An antibody that grips a mixed protein surface must bury nonpolar side chains while supplying partners for the charges and backbone groups it takes out of water. The target here, a cyanophage baseplate Pam3 plug gp18 domain-containing protein from Pseudomonadota, posed this problem at a site where a hydrophobic N-terminus lay near an acidic C-terminal stretch.

Target sequence: MMIIPLQAVPSQALSVVLGGQNCQINVYQKSTGLFLDLYVNNAPIITAALCLDRVRLVRTTYQGFIGDLAVADTLSTSDPSYEGLGTRFQLLYLESTDL

Starting antibody Fv: VH: QVQLVQSGAEVKKPGSSVKVSCKASGGFFSLFATHWVRQAPGQGLEWIGRIILLFDKINYNQKFKGRATITADKSTSTAYMELSSLRSEDTAVYYCARTDRTVAGIWAYWGQGTLVTVSS VL: QIQLTQSPSSLSASVGDRVTITCSASSSIRYAYWYQQKPGKAPKAWIYYTDKLMSGVPSRFSGSGSGTDYTLTISSLQPEDFATYYCQQHSSLPFTFGGGTKVEIK

The predicted pose of the binder on its target:
């Protein structure tokens, strides 16, 4: 399990290696919640996934992603918003044995 | 920086129990796994189990299931491993270890070790 | 359970020698992880994801492999490299270590 560093901003994109996979991640706030896109080697794995507290984002192995992602509230059980990213709300990479 | 400080060495009789503590400073104690590993004298490393407090997830190596109990106390940032029905073969240094925040999967932080000696 | 077999169990080498340590898994693993341990001390994280060096690990160390066969290589052995090296797998529970390879001064 790994923390993926985020900034407390309404929209961001980052490149990160997760489980040996070259990933691109978009994280962006809408009025309805915080959303995430995941690409591996420039191929979309998930798009416009709603981030809920400790809820797995990919959930299926047929998508070709090793592991999973989740956003967790480290203080309580609230769903994330951009103001708390990188401190209260942490984006996690979950390895297969964390599932 | 994460530091792990373990309880002191113990001498135990066969059939008794031991409880080793591991106090963490820094990092996200509830979020990251705390692993327990032992090393018998002159031998290799053996994984006992782990706890991830935030997800209520505990896993044991089947070899120790029924004898090992892993717990944690969030308020003190302390993990515990209790081993019951001790035998001479349980004589080892017991380590706690935690994963790194930024390097997935590797156990970057280790306690100093706790020598548990089981003798009659 | 995935068993990891390290070879050799021990070796003697001189400063400047090239050293290769192997780790063979009983079934396919995704990555090998390596730890260095000196006598009386806890293991230190050394190599992750098969070939990525931890911060502070000298560039003379390298890792390689895939499937069931993995290696740790020291291109030119230095005095501070005399230790025991363990491989580890995280692909399935229980997490397992190799038996270790002790590198000694000749």
């Amino acid at each position: 399990m790994m923390i993926i560093p985020l900034q407390a901003v309404p929209s961001q994109a980052l490149s990160v290696v997760l489980g040996g996979q070259n990933c691109q991640i978009n994280v962006y706030q809408k009025s309805t919640g915080l959303f995430l896109d995941l690409y591996v080697n420039n191929a979309p794995i998930i798009t416009a996934a709603l981030c809920l507290d400790r809820v797995r984002l990919v959930r299926t192995t047929y998508q070709g992603f090793i592991g999973d992602l989740a956003v967790a509230d480290t203080l309580s059980t609230s769903d994330p918003s951009y103001e708390g990213l990188g401190t209260r709300f942490q984006l996690l990479y979950l390895e297969s044995t964390d599932l | 920086q994460v530091q792990l400080v373990q309880s002191g060495a113990e001498v135990k009789k066969p059939g008794s129990s031991v409880k080793v503590s591991c106090k963490a400073s820094g990092g996200f104690f509830s979020l990251f796994a705390t692993h327990w590993v032992r090393q018998a004298p002159g031998q290799g490393l053996e994984w006992i189990g782990r706890i991830i407090l935030l997800f209520d997830k505990i896993n044991y190596n089947q070899k120790f299931k029924g004898r090992a109990t892993i717990t944690a106390d969030k308020s003190t940032s302390t993990a515990y491993m209790e081993l019951s029905s001790l035998r001479s073969e349980d004589t080892a240094v017991y380590y706690c270890a935690r994963t790194d925040r930024t390097v997935a999967g590797i156990w970057a932080y280790w306690g100093q070790g706790t020598l548990v000696t089981v003798s009659s | 359970q995935i068993q990891l077999t390290q070879s050799p169990s021990s070796l003697s080498a001189s400063v400047g020698d090239r050293v290769t340590i192997t780790c063979s898994a009983s079934s396919s693993i995704r990555y090998a992880y390596w730890y260095q341990q000196k006598p009386g001390k806890a293991p230190k994280a050394w190599i992750y994801y098969t070939d990525k060096l931890m911060s502070g690990v000298p560039s003379r160390f390298s890792g390689s492999g895939s499937g069931t066969d993995y290696t740790l290589t020291i291109s030119s052995l230095q005095p501070e490299d005399f230790a025991t090296y363990y491989c580890q797998q995280h692909s399935s529970l229980p997490f397992t270590f190799g038996g270790g390879t002790k590198v000694e001064i000749k």

All structures and binding outcomes described here were computed, not measured. Antibody residues carry the prefix H: (heavy chain) or L: (light chain), and target residues carry none. Numbering is sequential along each chain.

In the starting model, CDR-H1 and CDR-H2 covered Met1, Ile3 and Leu92, and H:Arg50 formed a salt bridge with Asp98. CDR-H3 ran past Met2, Ile3, Tyr93 and Glu95, while the light chain met Gly19, Ile66 and Thr97. Each round made one mutation in the template, the best design up to that point, and was judged against it.

## Round 1: H:Gly105Gln

The H:Gly105Gln variant was predicted to bind as well as the template. In CDR-H3, the glycine had hydrogen-bonded to Glu95 through its backbone. Glutamine also bonded to Glu95 and rested against it, but the added contact may only have repaid the cost of ordering a flexible side chain.

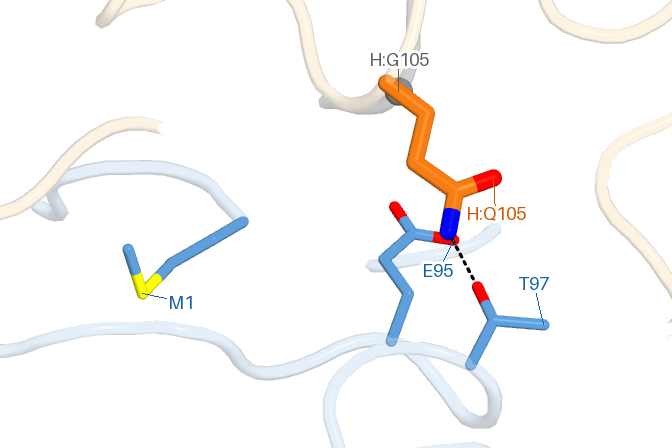
H:Gly105Gln near Met1, Glu95 and Thr97, with the old residue in gray, the new one in orange and target residues in blue. Each close-up shows one of several predicted models, with close polar atoms joined by dashes; the description keeps to bonds found in a majority of the models.

## Round 2: H:Ala104His

Computed affinity for H:Ala104His showed no departure from the template. The CDR-H3 alanine had nestled against Met2 and Tyr93, whereas histidine found no lasting partner. The backbone hydrogen bonds from H:Arg101 to Ile3 and from H:Gly105 to Glu95 disappeared, as did the contact of H:Phe28 with Ile3. These losses left the neutral result unexplained.

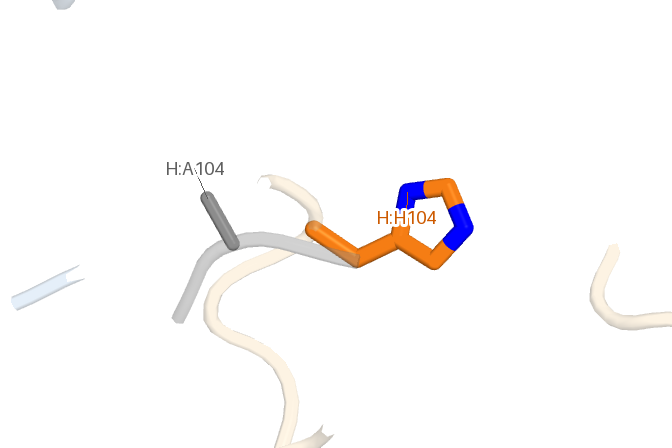
H:Ala104His, with the old binder laid onto the new pose.

## Round 3: L:Leu93Asn

With L:Leu93Asn, modelled binding came out about equal to the template's. This CDR-L3 leucine had only grazed Thr97, and the polar asparagine made no persistent contact. Presumably there had been little to lose.

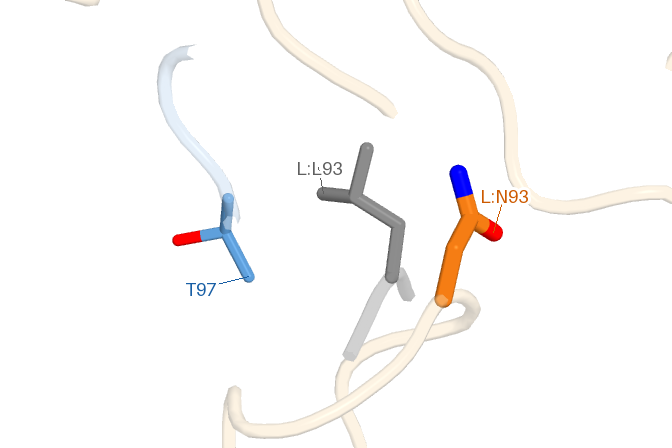
L:Leu93Asn beside target Thr97.

## Round 4: L:Leu93Thr

The L:Leu93Thr variant's engagement with the target was expected to remain steady. Threonine brushed Thr97 as lightly as leucine had. The bond between H:Gly105 and Glu95 was lost again, which suggested that it was dispensable.

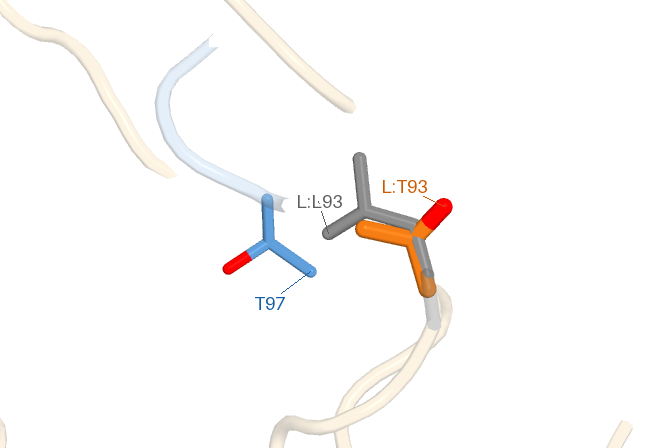
L:Leu93Thr with target Thr97.

## Round 5: H:Ala104Pro

Carrying H:Ala104Pro, the antibody was predicted to attach about as firmly as the template. Proline retained the contact with Met2 but not that with Tyr93, and H:Gly105 gave up its bond to Glu95. The loop apparently accommodated a rigid ring at this point.

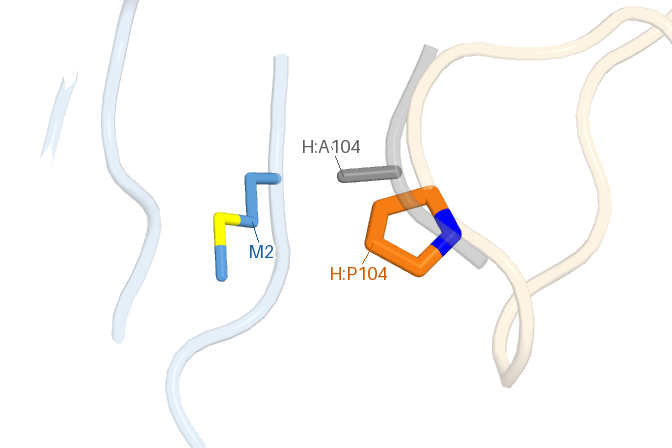
H:Ala104Pro near target Met2, with the old binder superimposed on the new pose.

## Round 6: L:Leu93Tyr

The L:Leu93Tyr variant was expected to bind as tightly as the template. Where leucine had scarcely reached Thr97, tyrosine lay against it and hydrogen-bonded to its backbone. Such a bond replaces one to water, which may be why it brought no net benefit.

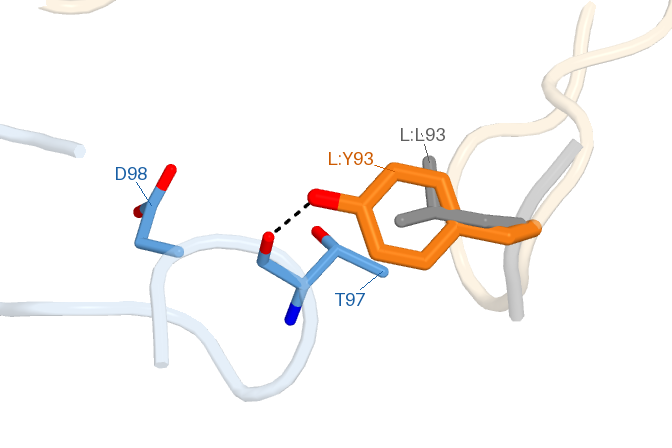
L:Leu93Tyr beside target Thr97 and Asp98.

## Round 7: H:Gly105Lys

Predicted affinity for H:Gly105Lys declined steeply from that of the template. Glycine had bonded to Glu95, but the lysine variant could not be placed reliably on the target, so its contacts offered no explanation. Since glutamine had been tolerated, lysine's extra reach or positive charge was a plausible cause, despite the nearby carboxylate.

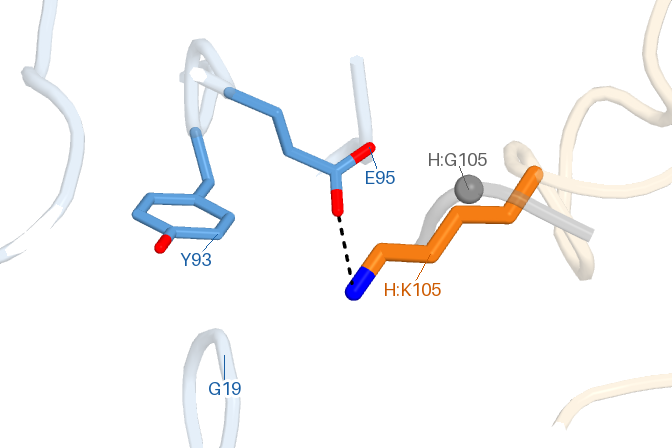
H:Gly105Lys with target Gly19, Tyr93 and Glu95.

## Round 8: H:Gly105Ala

With H:Gly105Ala, computed binding came out level with the template's. The backbone bond to Glu95 gave way to glancing contacts with Met1 and Glu95, while L:Tyr31 gained a hydrogen bond to the Gly20 backbone. Glycine's special flexibility therefore seemed unnecessary here.

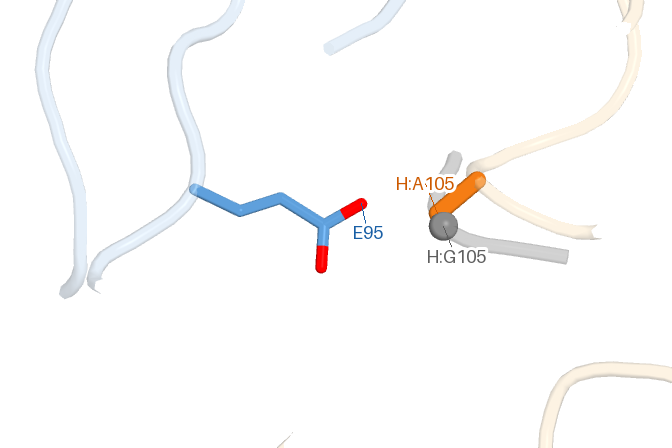
H:Gly105Ala beside target Glu95.

## Round 9: H:Thr102Pro

The H:Thr102Pro variant's engagement was predicted to fall far below the template's. This CDR-H3 threonine had only skimmed Met2, yet its replacement left no trustworthy model of the complex. Proline lacks an amide hydrogen and restricts backbone rotation, so it may have distorted the loop where the adjacent H:Arg101 paired with Ile3.

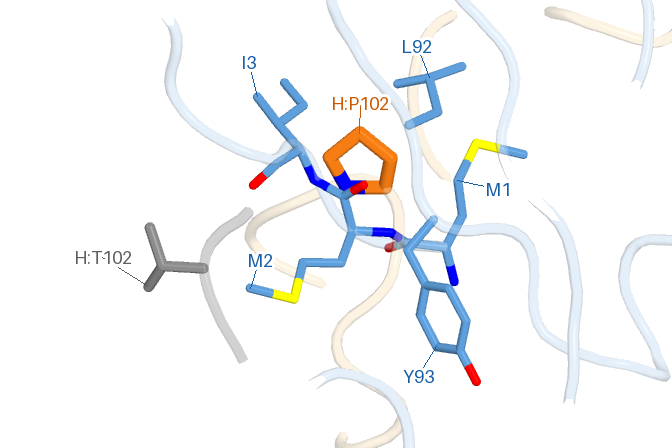
H:Thr102Pro laid onto the template's pose, with target Met1, Met2, Ile3, Leu92 and Tyr93.

## Round 10: H:Phe55Arg

Carrying H:Phe55Arg, the antibody was expected to hold on as firmly as the template. The CDR-H2 phenylalanine had covered Met1, Arg54 and Leu92. Arginine instead lay along Met1 and Leu94 and hydrogen-bonded to the Asp98 backbone. Its aliphatic stem and polar tip seemingly compensated for the ring.

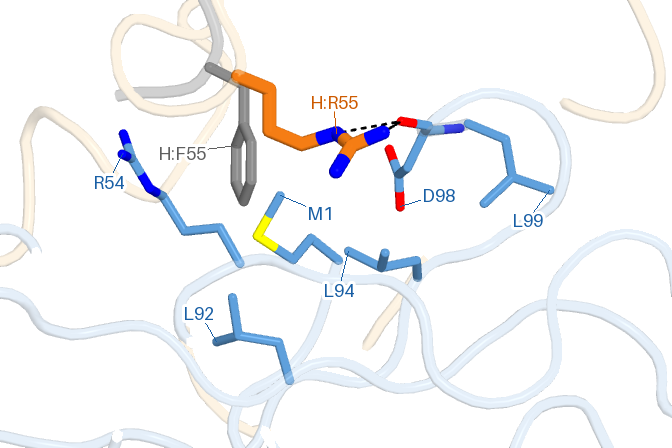
H:Phe55Arg among target Met1, Arg54, Leu92, Leu94, Asp98 and Leu99.

## Round 11: H:Arg101Glu

The H:Arg101Glu variant was predicted to bind more tightly than the template, until then the starting design, and took its place. Both residues made the same backbone-to-backbone hydrogen bond with Ile3, while elsewhere the H:Leu54 backbone gained a bond to Arg54. Local contacts thus did not explain the improvement. Reversing the charge may have benefited the electrostatics or conformation of CDR-H3.

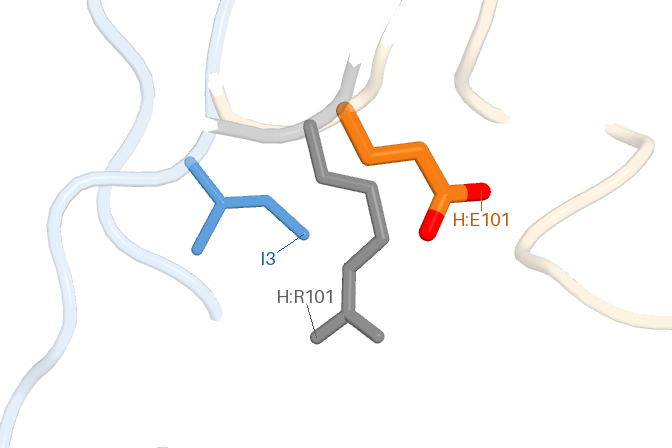
H:Arg101Glu beside target Ile3.

## Round 12: L:Tyr31Leu

Modelled affinity for L:Tyr31Leu was essentially that of the new template. There, the CDR-L1 tyrosine had rested on Gly19 and hydrogen-bonded to the Gly20 backbone. Leucine, lacking a hydroxyl, kept only the Gly19 contact, and H:Leu54 lost its bond to Arg54. Added contacts of H:Leu31 with Thr74, H:Ala104 with Tyr93 and L:Tyr49 with Val17 may have offset these losses.

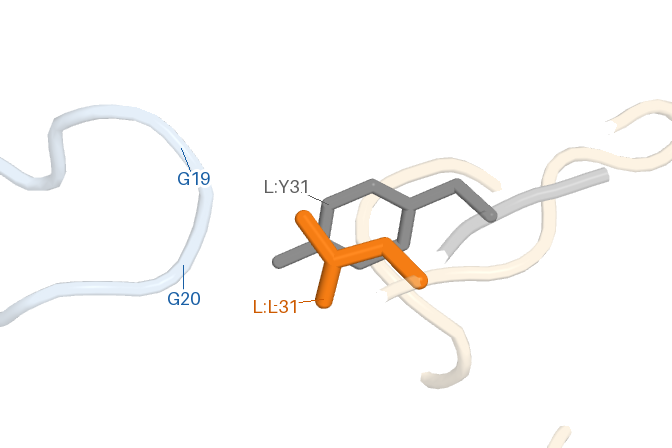
L:Tyr31Leu beside target Gly19 and Gly20.

## Round 13: L:Ser91Asp

With L:Ser91Asp, predicted binding came out about equal to the template's. Serine and aspartate alike made only faint contact with Thr97 from CDR-L3, so the new charge probably lay too far from any partner to matter.

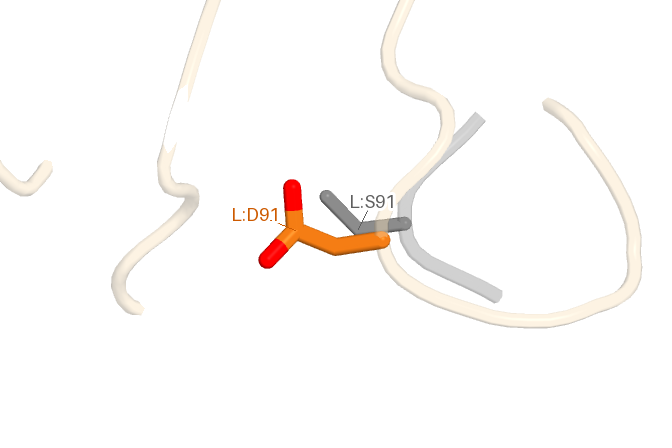
A close-up of L:Ser91Asp.

## Round 14: H:Ala104Arg

The H:Ala104Arg variant's engagement was expected to fade sharply. In the template, alanine fitted against Met2 and Glu95, whereas arginine merely brushed Met2 and formed no salt bridge with Glu95. Histidine and proline had been tolerated in the earlier template, so arginine's length or full positive charge seemed a likelier cause than the loss of alanine's contacts.

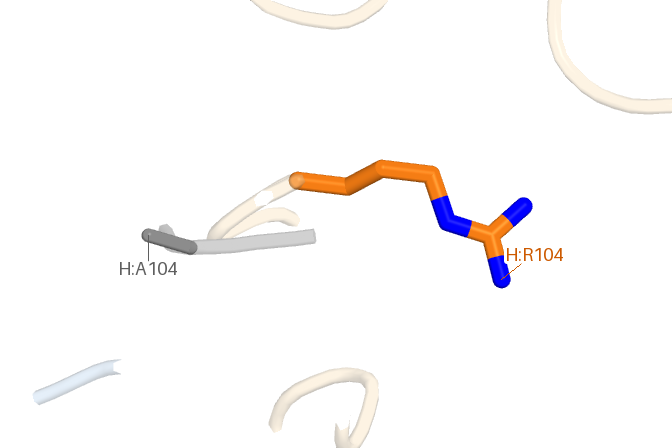
H:Ala104Arg, with the old binder overlaid on the new pose.

## Round 15: H:Leu54Val

Carrying H:Leu54Val, the antibody was predicted to attach more firmly, and this mutation joined H:Arg101Glu in the template. Valine remained against Arg54, although the backbone hydrogen bond to it was lost. Meanwhile H:Leu31 gained contacts with Thr74 and Gln90, and H:Phe55 with Leu94. The shorter, β-branched side chain in CDR-H2 may have let these neighbors settle closer to the target.

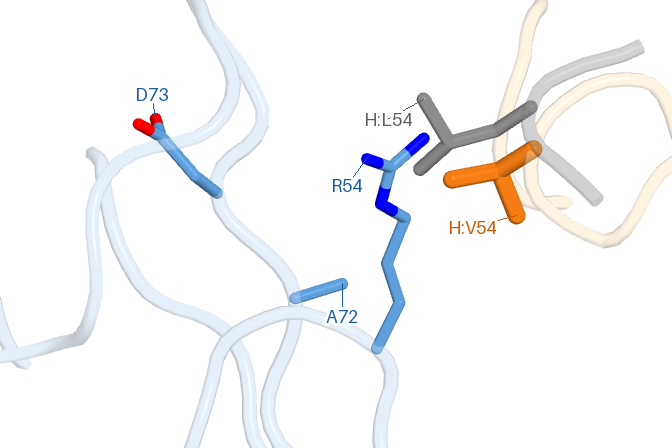
H:Leu54Val with target Arg54, Ala72 and Asp73.

## Round 16: H:Phe32Leu

The H:Phe32Leu variant was expected to bind more tightly than the template and was carried forward. The CDR-H1 phenylalanine had spanned Met1, Met2 and Ile3, while leucine met only Ile3. H:Ala104 now reached Met1 and L:Tyr49 lay against Gly19, although H:Phe28 left Thr74. A smaller hydrophobic residue perhaps improved the fit of the other loops at the expense of its own contacts.

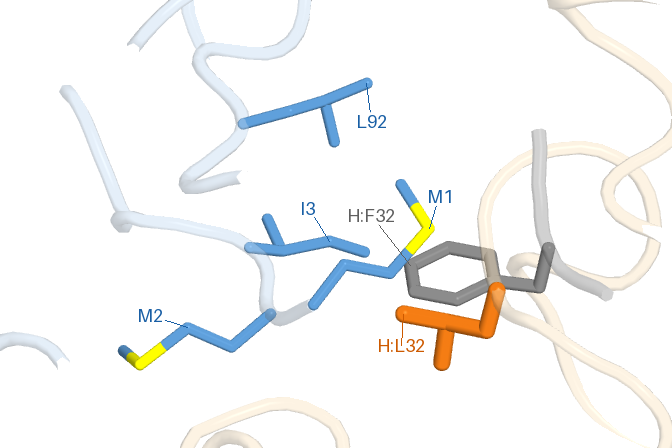
H:Phe32Leu among target Met1, Met2, Ile3 and Leu92.

## Round 17: H:Thr102Tyr

Computed affinity for H:Thr102Tyr showed no appreciable change from the template. Threonine had lightly touched Met2 and Ile3, and tyrosine leaned on Ile3 and Pro5. Tolerance of so large a ring supported the inference that proline's penalty here had arisen in the backbone.

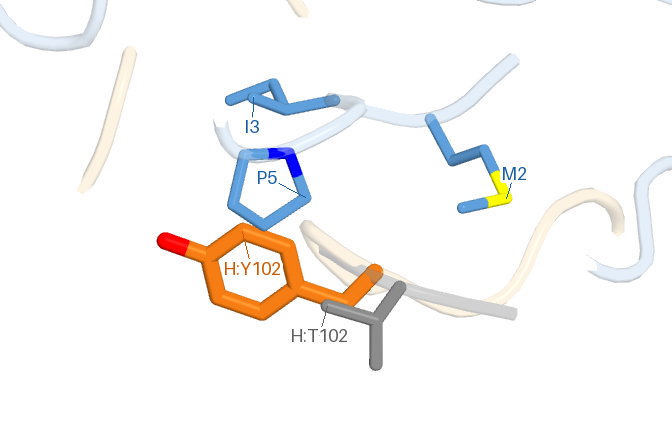
H:Thr102Tyr beside target Met2, Ile3 and Pro5.

## Round 18: L:Ser91Asp

With L:Ser91Asp, now made in the updated template, modelled binding again came out about equal. Aspartate, like serine, scarcely reached Thr97, so the intervening heavy-chain mutations had apparently left this position peripheral.

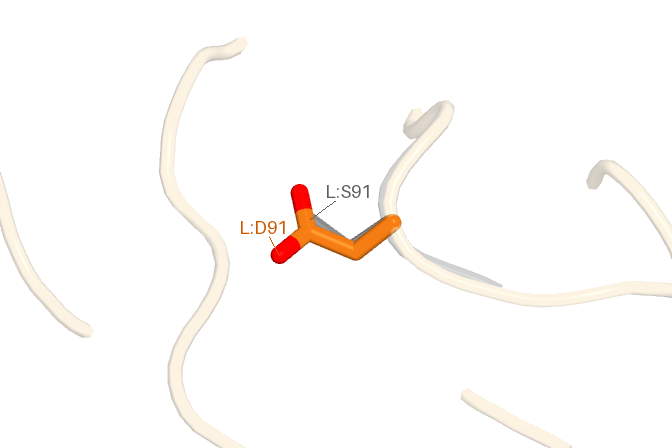
L:Ser91Asp seen at close range.

## The resulting design and the target's preferences

The best design combined H:Phe32Leu, H:Leu54Val and H:Arg101Glu. It was predicted to bind far better than the starting antibody, and its interface was modelled with confidence.

Final sequence: VH: QVQLVQSGAEVKKPGSSVKVSCKASGGFFSLLATHWVRQAPGQGLEWIGRIILVFDKINYNQKFKGRATITADKSTSTAYMELSSLRSEDTAVYYCARTDETVAGIWAYWGQGTLVTVSS VL: QIQLTQSPSSLSASVGDRVTITCSASSSIRYAYWYQQKPGKAPKAWIYYTDKLMSGVPSRFSGSGSGTDYTLTISSLQPEDFATYYCQQHSSLPFTFGGGTKVEIK

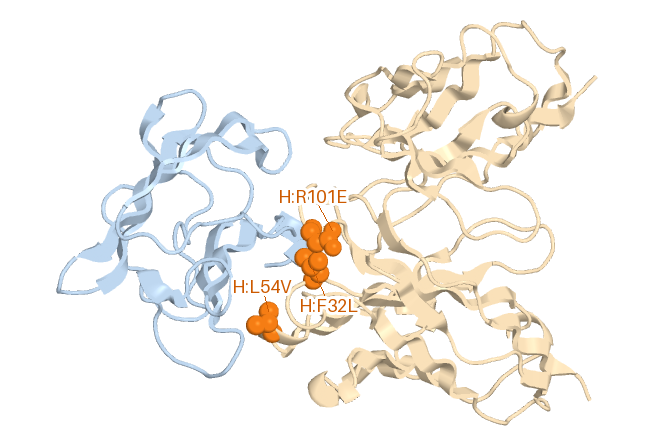
The whole final complex, with the target in pale blue, the antibody in pale orange and the side chains that differ from the start as orange spheres.

The predictions favored a hydrophobic center, with H:Phe28 and H:Leu32 on Ile3, H:Leu31 on Leu92, and H:Ile52 and H:Phe55 on Met1. Moderate size was preferred in places: leucine over phenylalanine at H:32, and valine over leucine at H:54. Arginine could substitute at H:55. Around this center, H:Arg50 paired with Asp98, H:Lys57 bonded to the Leu99 backbone, and L:Arg30 and L:Tyr31 bonded to the Gly19 backbone. Of these polar residues, only L:Tyr31 was varied, and leucine served equally well.

In CDR-H3, the predictions favored glutamate over arginine at H:101, with the backbone paired to Ile3. Small residues sufficed at H:104 and H:105, near Met2, Tyr93 and Glu95. The substitutions to avoid were proline at H:102, arginine at H:104 and lysine at H:105, the last two suggesting that long cationic side chains suited this loop poorly. Extra contacts at H:102 or L:93, and a negative charge at L:91, brought no predicted gain.